# Design review: a minibinder for a Chloroflexota Rieske domain-containing protein

The binder covers a surface made mostly of loops on a Rieske domain-containing protein from Chloroflexota. Leucines and methionines give it a hydrophobic patch, while arginines and a lysine supply positive charge.

The target sequence, possibly one domain of the full protein: MKSLLGICETKRLNPDLWSLEDKQKIRVKLTETAGLFANQKGVYLTGKGLHRPILLVKTDDGRYLAFTNRCTHLGHRKLDPVPGKPVLRCCSMNHSTFDYEGKWLTGPARHPLSRHEVEQSNGDLLIKL

The starting design, a helical minibinder of 67 residues: QSMRELLEQLSIEEIKIVLNSYIDDYVEYMAASPRALAVKKAYLEKMEKAKTQEELIKLFEEFVKQN

Predicted complex (target, then binder):
Amino acid sequence: MKSLLGICETKRLNPDLWSLEDKQKIRVKLTETAGLFANQKGVYLTGKGLHRPILLVKTDDGRYLAFTNRCTHLGHRKLDPVPGKPVLRCCSMNHSTFDYEGKWLTGPARHPLSRHEVEQSNGDLLIKL
Amino acid sequence: QSMRELLEQLSIEEIKIVLNSYIDDYVEYMAASPRALAVKKAYLEKMEKAKTQEELIKLFEEFVKQN
């Protein structure tokens, strides 16, 4: 049952910590968000007029990566970063996996994830949509 | 273990819960567009009318193929 429910460990980022600019960029208040990454590798950005849900990941080596939060396998569940590995895993029963470039590695999904450019700017992250 | 094999282990009510979770992820992906909300409504109605486990499994399979 849990595998079919697609329960992910990743939590939604408090909407007060990010904003959508010109429908083209997300600005994340990095200094206020960075503490969350001490105990988890990712957060979800949803709502606030955002066209697609976003997974934001901090890698073990300190990089910030963003993906459209949708596995490419039928059913299209959400994704979790895997602690200790440079891998994203679909929360569905078949657990398709992808690398940090969004490339498919294992499982029934056969298409890459959509990736978004991320920059740091003056204590913020900018995610280009 | 295949999706159908897992669903066959579930009750009617458990399958509805699972299908609702898939529908909710789809609606979120579509930013709650009118089209996505219409799909959700149609599937909620079909789930309410379904009387057997097999009907719900087929409905689930239809949803994931189309959405």

At the start, binder helix 1 lies against target L4 and M93, while helix 2 runs from target L4 and L5 past R77 and K78 to R52. All structures and binding effects here are computational predictions, not measurements. Each design mutates the template, meaning the best design so far.

## Design 1: E28Y/M30W

The E28Y/M30W mutant looks like an improvement in predicted binding. Both mutations sit on helix 2. Binder Y28 gives up the glutamate's salt bridge to target K78, but packs against T46, P53 and K78 and hydrogen bonds to N69. Binder W30 rests on target R52, which methionine only grazed. The rings plausibly cover more surface, though their contributions cannot be separated. Both enter the template.

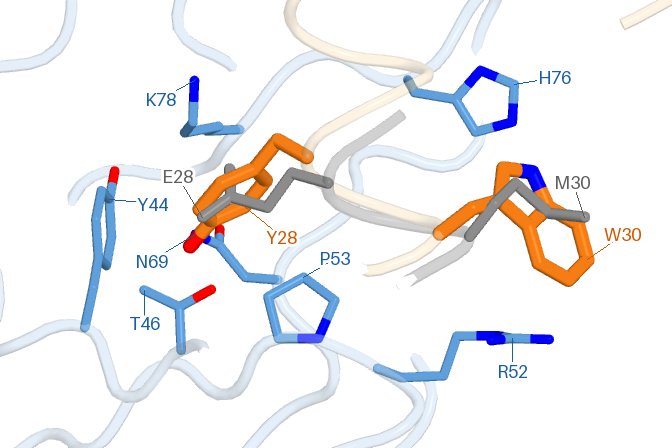
E28Y/M30W near target T46, R52, P53, N69 and K78, with old side chains gray, new ones orange and target residues blue. Throughout, dashed lines are the polar contacts of just the one model drawn; the text goes by what most predictions agree on, which may be fewer bonds.

## Design 2: S21Q/K65S

The S21Q/K65S variant's computed affinity is far lower than the template's. On helix 2, S21 touches target L5 and hydrogen bonds to R77 through both side chain and backbone. Glutamine trades all this for a hydrogen bond to the L5 backbone. Binder position 65, on helix 4, has no stable contact either way, making S21Q the likelier cause.

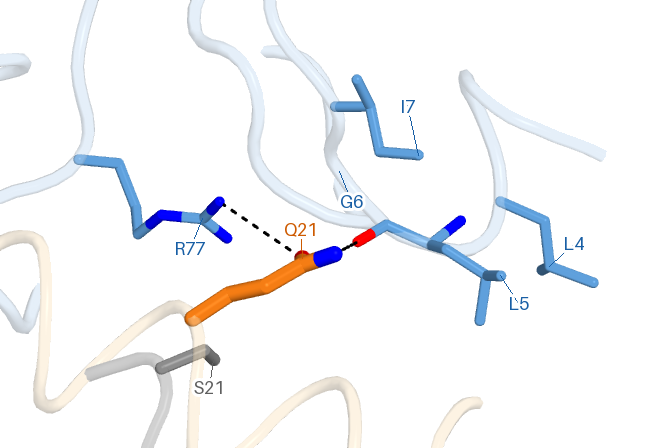
S21Q beside target L4, L5 and R77.

## Design 3: L10M/Y28E/W30L

The L10M/Y28E/W30L variant loses a great deal of predicted affinity. Binder loop residue 10 shifts from target L4 to M93. Binder E28 regains the salt bridge to target K78 but leaves P53 and N69, and L30 hardly reaches target R52. Binder S21 also loses its backbone hydrogen bond to target R77. The restored charge pair apparently cannot offset these changes.

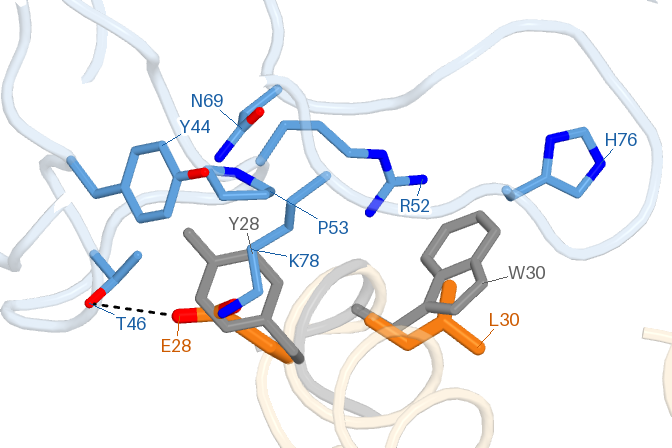
Y28E/W30L with target T46, R52, P53, N69 and K78.

## Design 4: D25N/A31M

In the D25N/A31M variant, the binder's modelled hold on the target is weaker. On helix 2, D25 forms salt bridges with target R77 and K78. Neutral asparagine loses both, though it hydrogen bonds to the target's H76 backbone. Binder loop residue M31 spreads over target T46, G47 and L50 through R52, so the lost charge may outweigh the added packing.

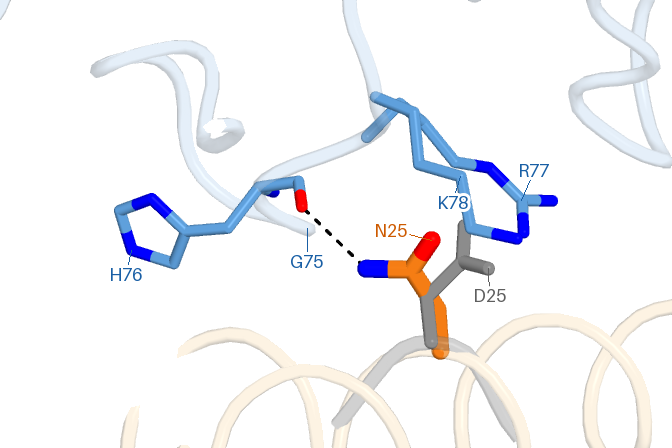
D25N facing target H76, R77 and K78.

## Design 5: L6I/Y22Q

Versus the template, L6I/Y22Q is predicted to bind far worse. In the template, L6 on helix 1 touches target M93, and Y22 on helix 2 lies against target G75 and R77. Glutamine lacks the ring that probably suits this flat surface, but the variant cannot be placed reliably, so its contacts are unknown.

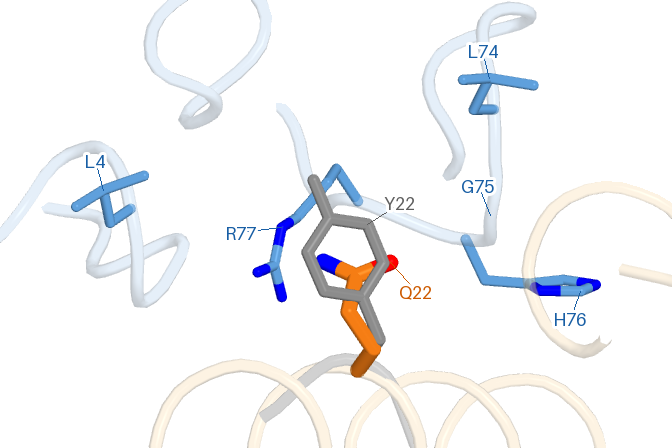
Y22Q laid onto the template's pose, near target G75 and R77.

## Design 6: Y26N/Y29W

Y26N/Y29W looks like a large step backward in the prediction, with no dependable bound arrangement. On the template's helix 2, Y26 touches target H76, while Y29 hydrogen bonds to target R52 and fits among R52, P53, R70 and H76. Asparagine may be too short, or tryptophan, bulkier and without a hydroxyl, may fit poorly.

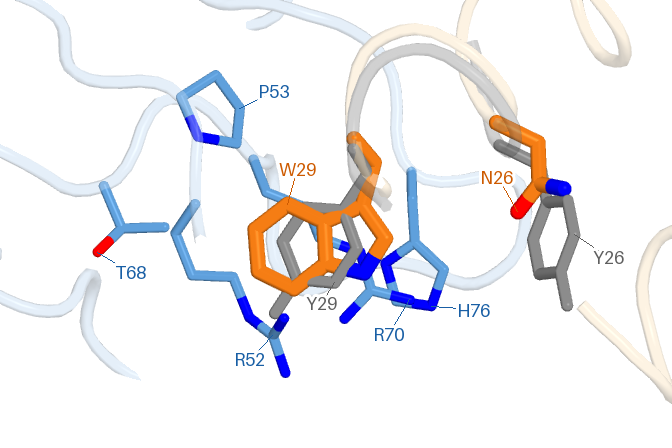
Y26N/Y29W with target R52, P53, R70 and H76.

## Design 7: V18L/S21Q

Expected affinity for V18L/S21Q is far below the template's. On helix 2, L18 gains packing against target L5 and M93. Binder Q21 hydrogen bonds to target R77 but lacks serine's backbone bond and its contact with L5. A second large loss involving S21Q suggests that glutamine is too long here.

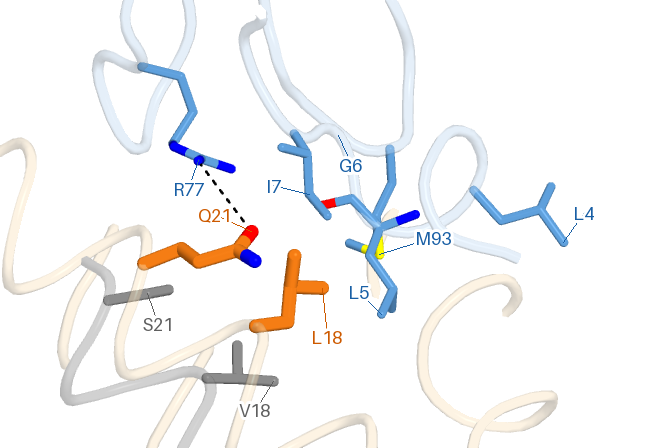
V18L/S21Q near target L4, L5, R77 and M93.

## Design 8: V18I/S21K

The V18I/S21K variant loses much of its computed affinity and has no trustworthy placement. Binder V18 only brushes target L4, L5 and R77, and isoleucine is a modest change. Lysine is more suspect, since it would put a long, positive side chain beside target R77.

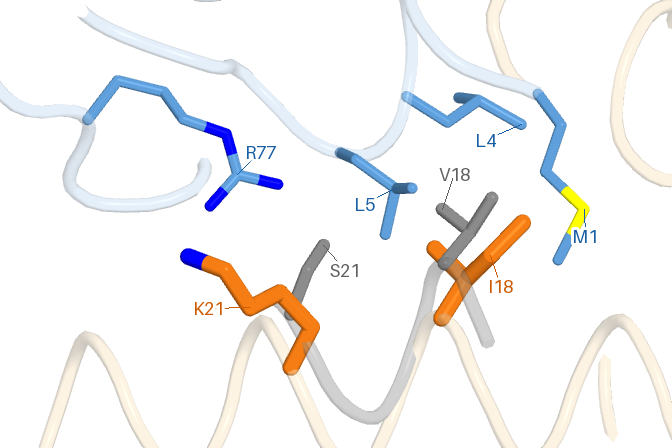
V18I/S21K beside target L4, L5 and R77.

## Design 9: S21E/Y22D

With S21E/Y22D, the binder's predicted hold is far weaker, and its position is unresolved. Acidic residues might seem to suit target R77, but these replace the serine that hydrogen bonds to it and the ring that covers it. Shape seems to matter more than charge here.

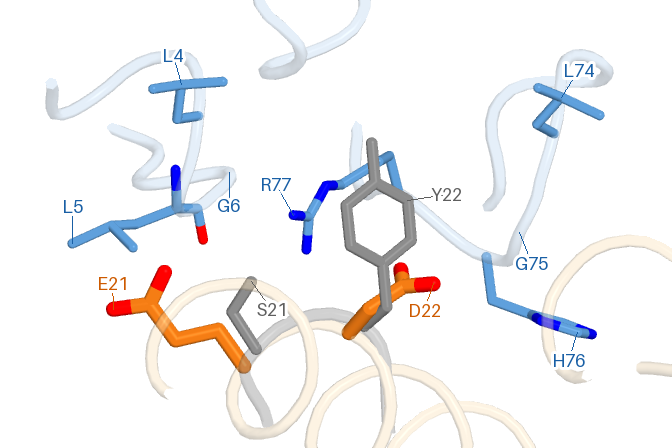
S21E/Y22D laid onto the template's pose, near target L5, G75 and R77.

## Design 10: L10D/S21G

Against the template, L10D/S21G is computed to bind far worse, and no reliable complex emerges. Aspartate puts a charge where binder L10 touched hydrophobic target L4. Glycine removes the hydroxyl that bonds to target R77 and may loosen helix 2. Either could explain the loss.

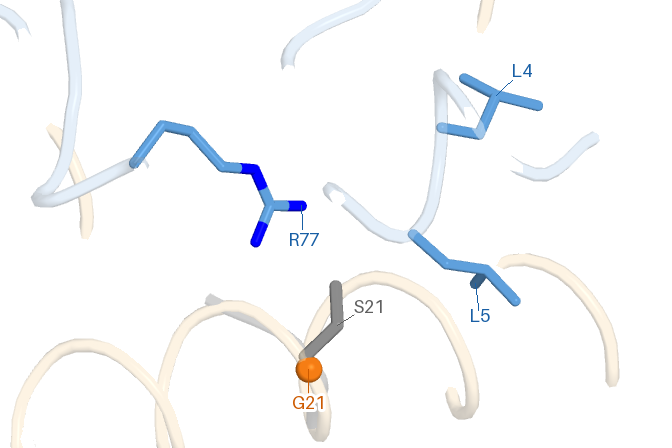
S21G laid onto the template's pose, with target L4, L5 and R77.

## Design 11: Y26N/N67Q

The Y26N/N67Q mutant looks like a major setback for predicted binding. Binder N26 loses the tyrosine's contact with target H76. At the binder's C-terminus, Q67 merely skims target R70 and H76, whereas N67 made a backbone hydrogen bond to H76. Binder D25 also leaves that histidine, so loosening around it is a plausible cause.

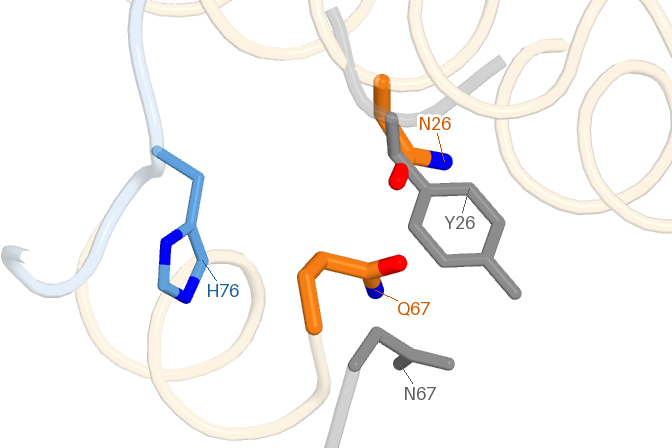
Y26N/N67Q with target H76.

## Design 12: S21N/Y28I

Modelled affinity for S21N/Y28I is much lower than the template's, and the binding geometry is uncertain. Asparagine may disturb serine's fit against target L5 and R77. Isoleucine cannot reproduce the tyrosine's hydrogen bond to target N69 and probably covers less of P53 and K78.

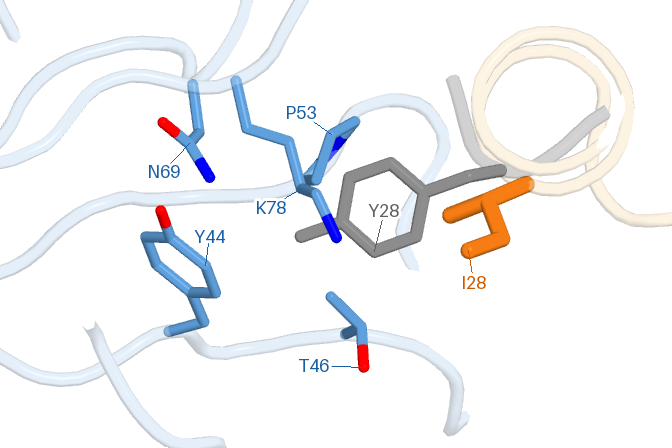
Y28I among target T46, P53, N69 and K78.

## Design 13: L6Y/Y22R

The L6Y/Y22R variant sheds much of its predicted affinity, leaving no credible pose to inspect. Tyrosine could crowd target M93, and arginine could repel target R77. As in design 5, binder positions 6 and 22 change together, so neither takes the blame alone.

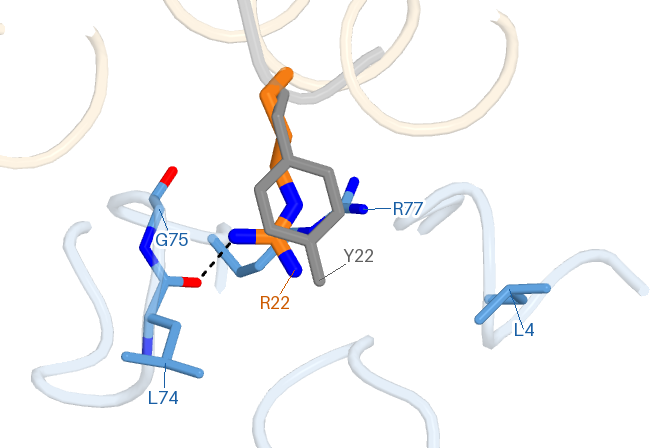
Y22R near target L74, G75 and R77.

## Design 14: W30K/K65S

In the W30K/K65S variant, the binder's computed hold is about unchanged. Binder K30 replaces packing on target R52 with a nearby like charge, and binder position 65 stays out of steady contact. Tryptophan thus seems dispensable, which points toward E28Y as the main contributor in design 1. The template keeps W30 and K65.

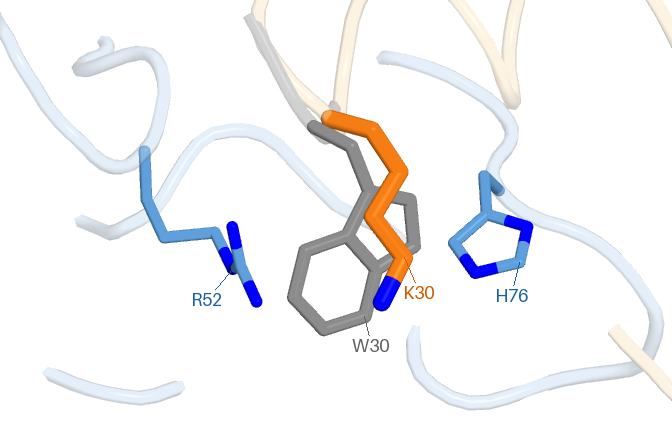
W30K beside target R52 and H76.

## Design 15: L6Y/L10M/Y28R

Versus the template, L6Y/L10M/Y28R is expected to bind far worse, and it finds no convincing placement. Both replaced leucines faced the target's hydrophobic patch, at M93 and L4. Arginine would also bring positive charge beside target K78, where the binder's Y28 ring sat. Any of these changes may contribute.

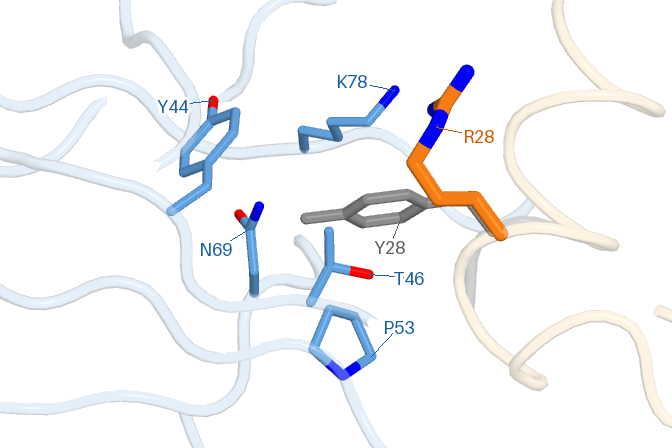
Y28R laid onto the template's pose, among target T46, P53, N69 and K78.

## Design 16: Q1Y/E8Q/F63H

The Q1Y/E8Q/F63H mutant looks like a step forward in predicted binding. The binder's N-terminal Y1 just grazes target N94, while positions 8 (helix 1) and 63 (helix 4) make no lasting contact before or after. Binder V64 gains packing on target G75, but the contacts do not clearly explain the gain. All three mutations join the template.

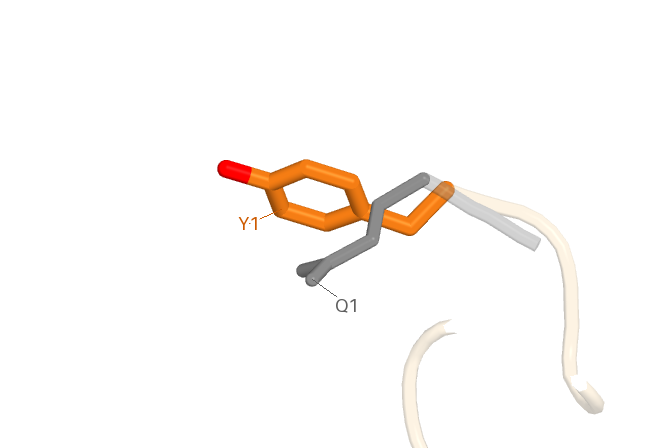
Q1Y, with no target residue close enough to draw.

## Design 17: E14I/I23V

The E14I/I23V variant's computed affinity is higher than the template's. On helix 2, position 14 loses a faint contact with target M1, and position 23 has no steady contact either way. Binder Y28 gains packing on target N69, while D25 and Y26 lose theirs on target H76. These shifts offer no clear explanation. Both mutations are carried forward.

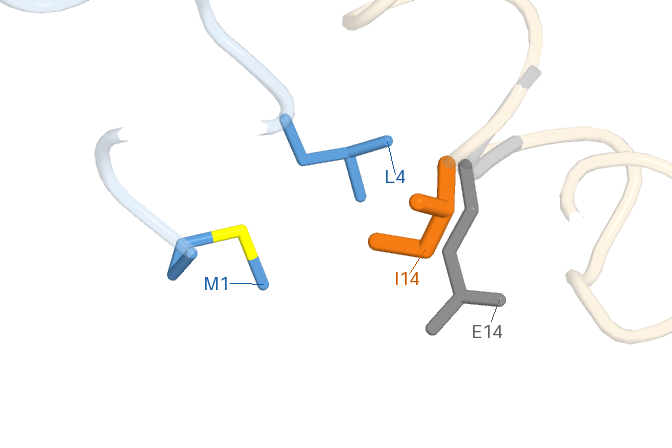
E14I near target M1 and L4.

## Design 18: M3F/Q9S/S21Q

The M3F/Q9S/S21Q variant suffers a large loss of predicted affinity. On helix 1, F3 drops methionine's light touch on target L4 and M93, and position 9 stays out of steady contact. Binder Q21 still touches target L5 but loses the hydrogen bonds to that residue's backbone and to R77, again suggesting that glutamine cannot replace serine.

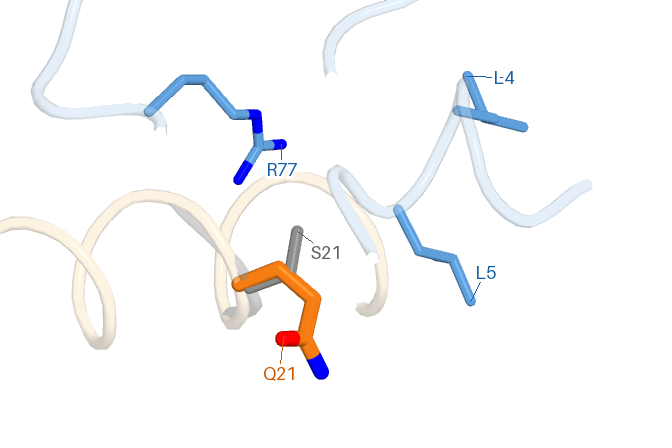
S21Q with target L4, L5 and R77.

## What this target wants

The best overall is design 17, which carries Q1Y/E8Q/E14I/I23V/E28Y/M30W/F63H. It is predicted to bind far better than the start, with a confidently modelled interface.

Its sequence: YSMRELLQQLSIEIIKIVLNSYVDDYVYYWAASPRALAVKKAYLEKMEKAKTQEELIKLFEEHVKQN

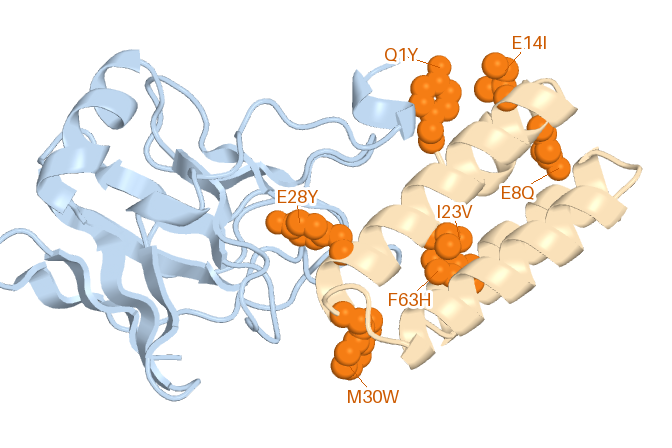
The final complex, with the target pale blue, the binder pale orange and side chains that differ from the start as orange spheres.

The predictions favor an interface built on binder helix 2, with a small hydrogen-bonding serine at 21 against target L5 and R77. Every design replacing it fares far worse, although each also carries other mutations. They favor an acidic residue at binder position 25 to pair with target R77 and K78. Tyrosines are preferred at binder positions 22 (on target G75 and R77), 28 (on T46, P53, N69 and K78) and 29 (on R52, P53 and R70).

Around this core, hydrophobic binder residues L6, I17 and V18 cover target L4, L5 and M93, and binder V64 covers target L74 and G75. Binder positions 30 and 65 appear tolerant. The predictions argue against resizing residue 21, neutralizing residue 25, replacing the interface tyrosines, especially with charged residues, or changing Y26 and N67 together.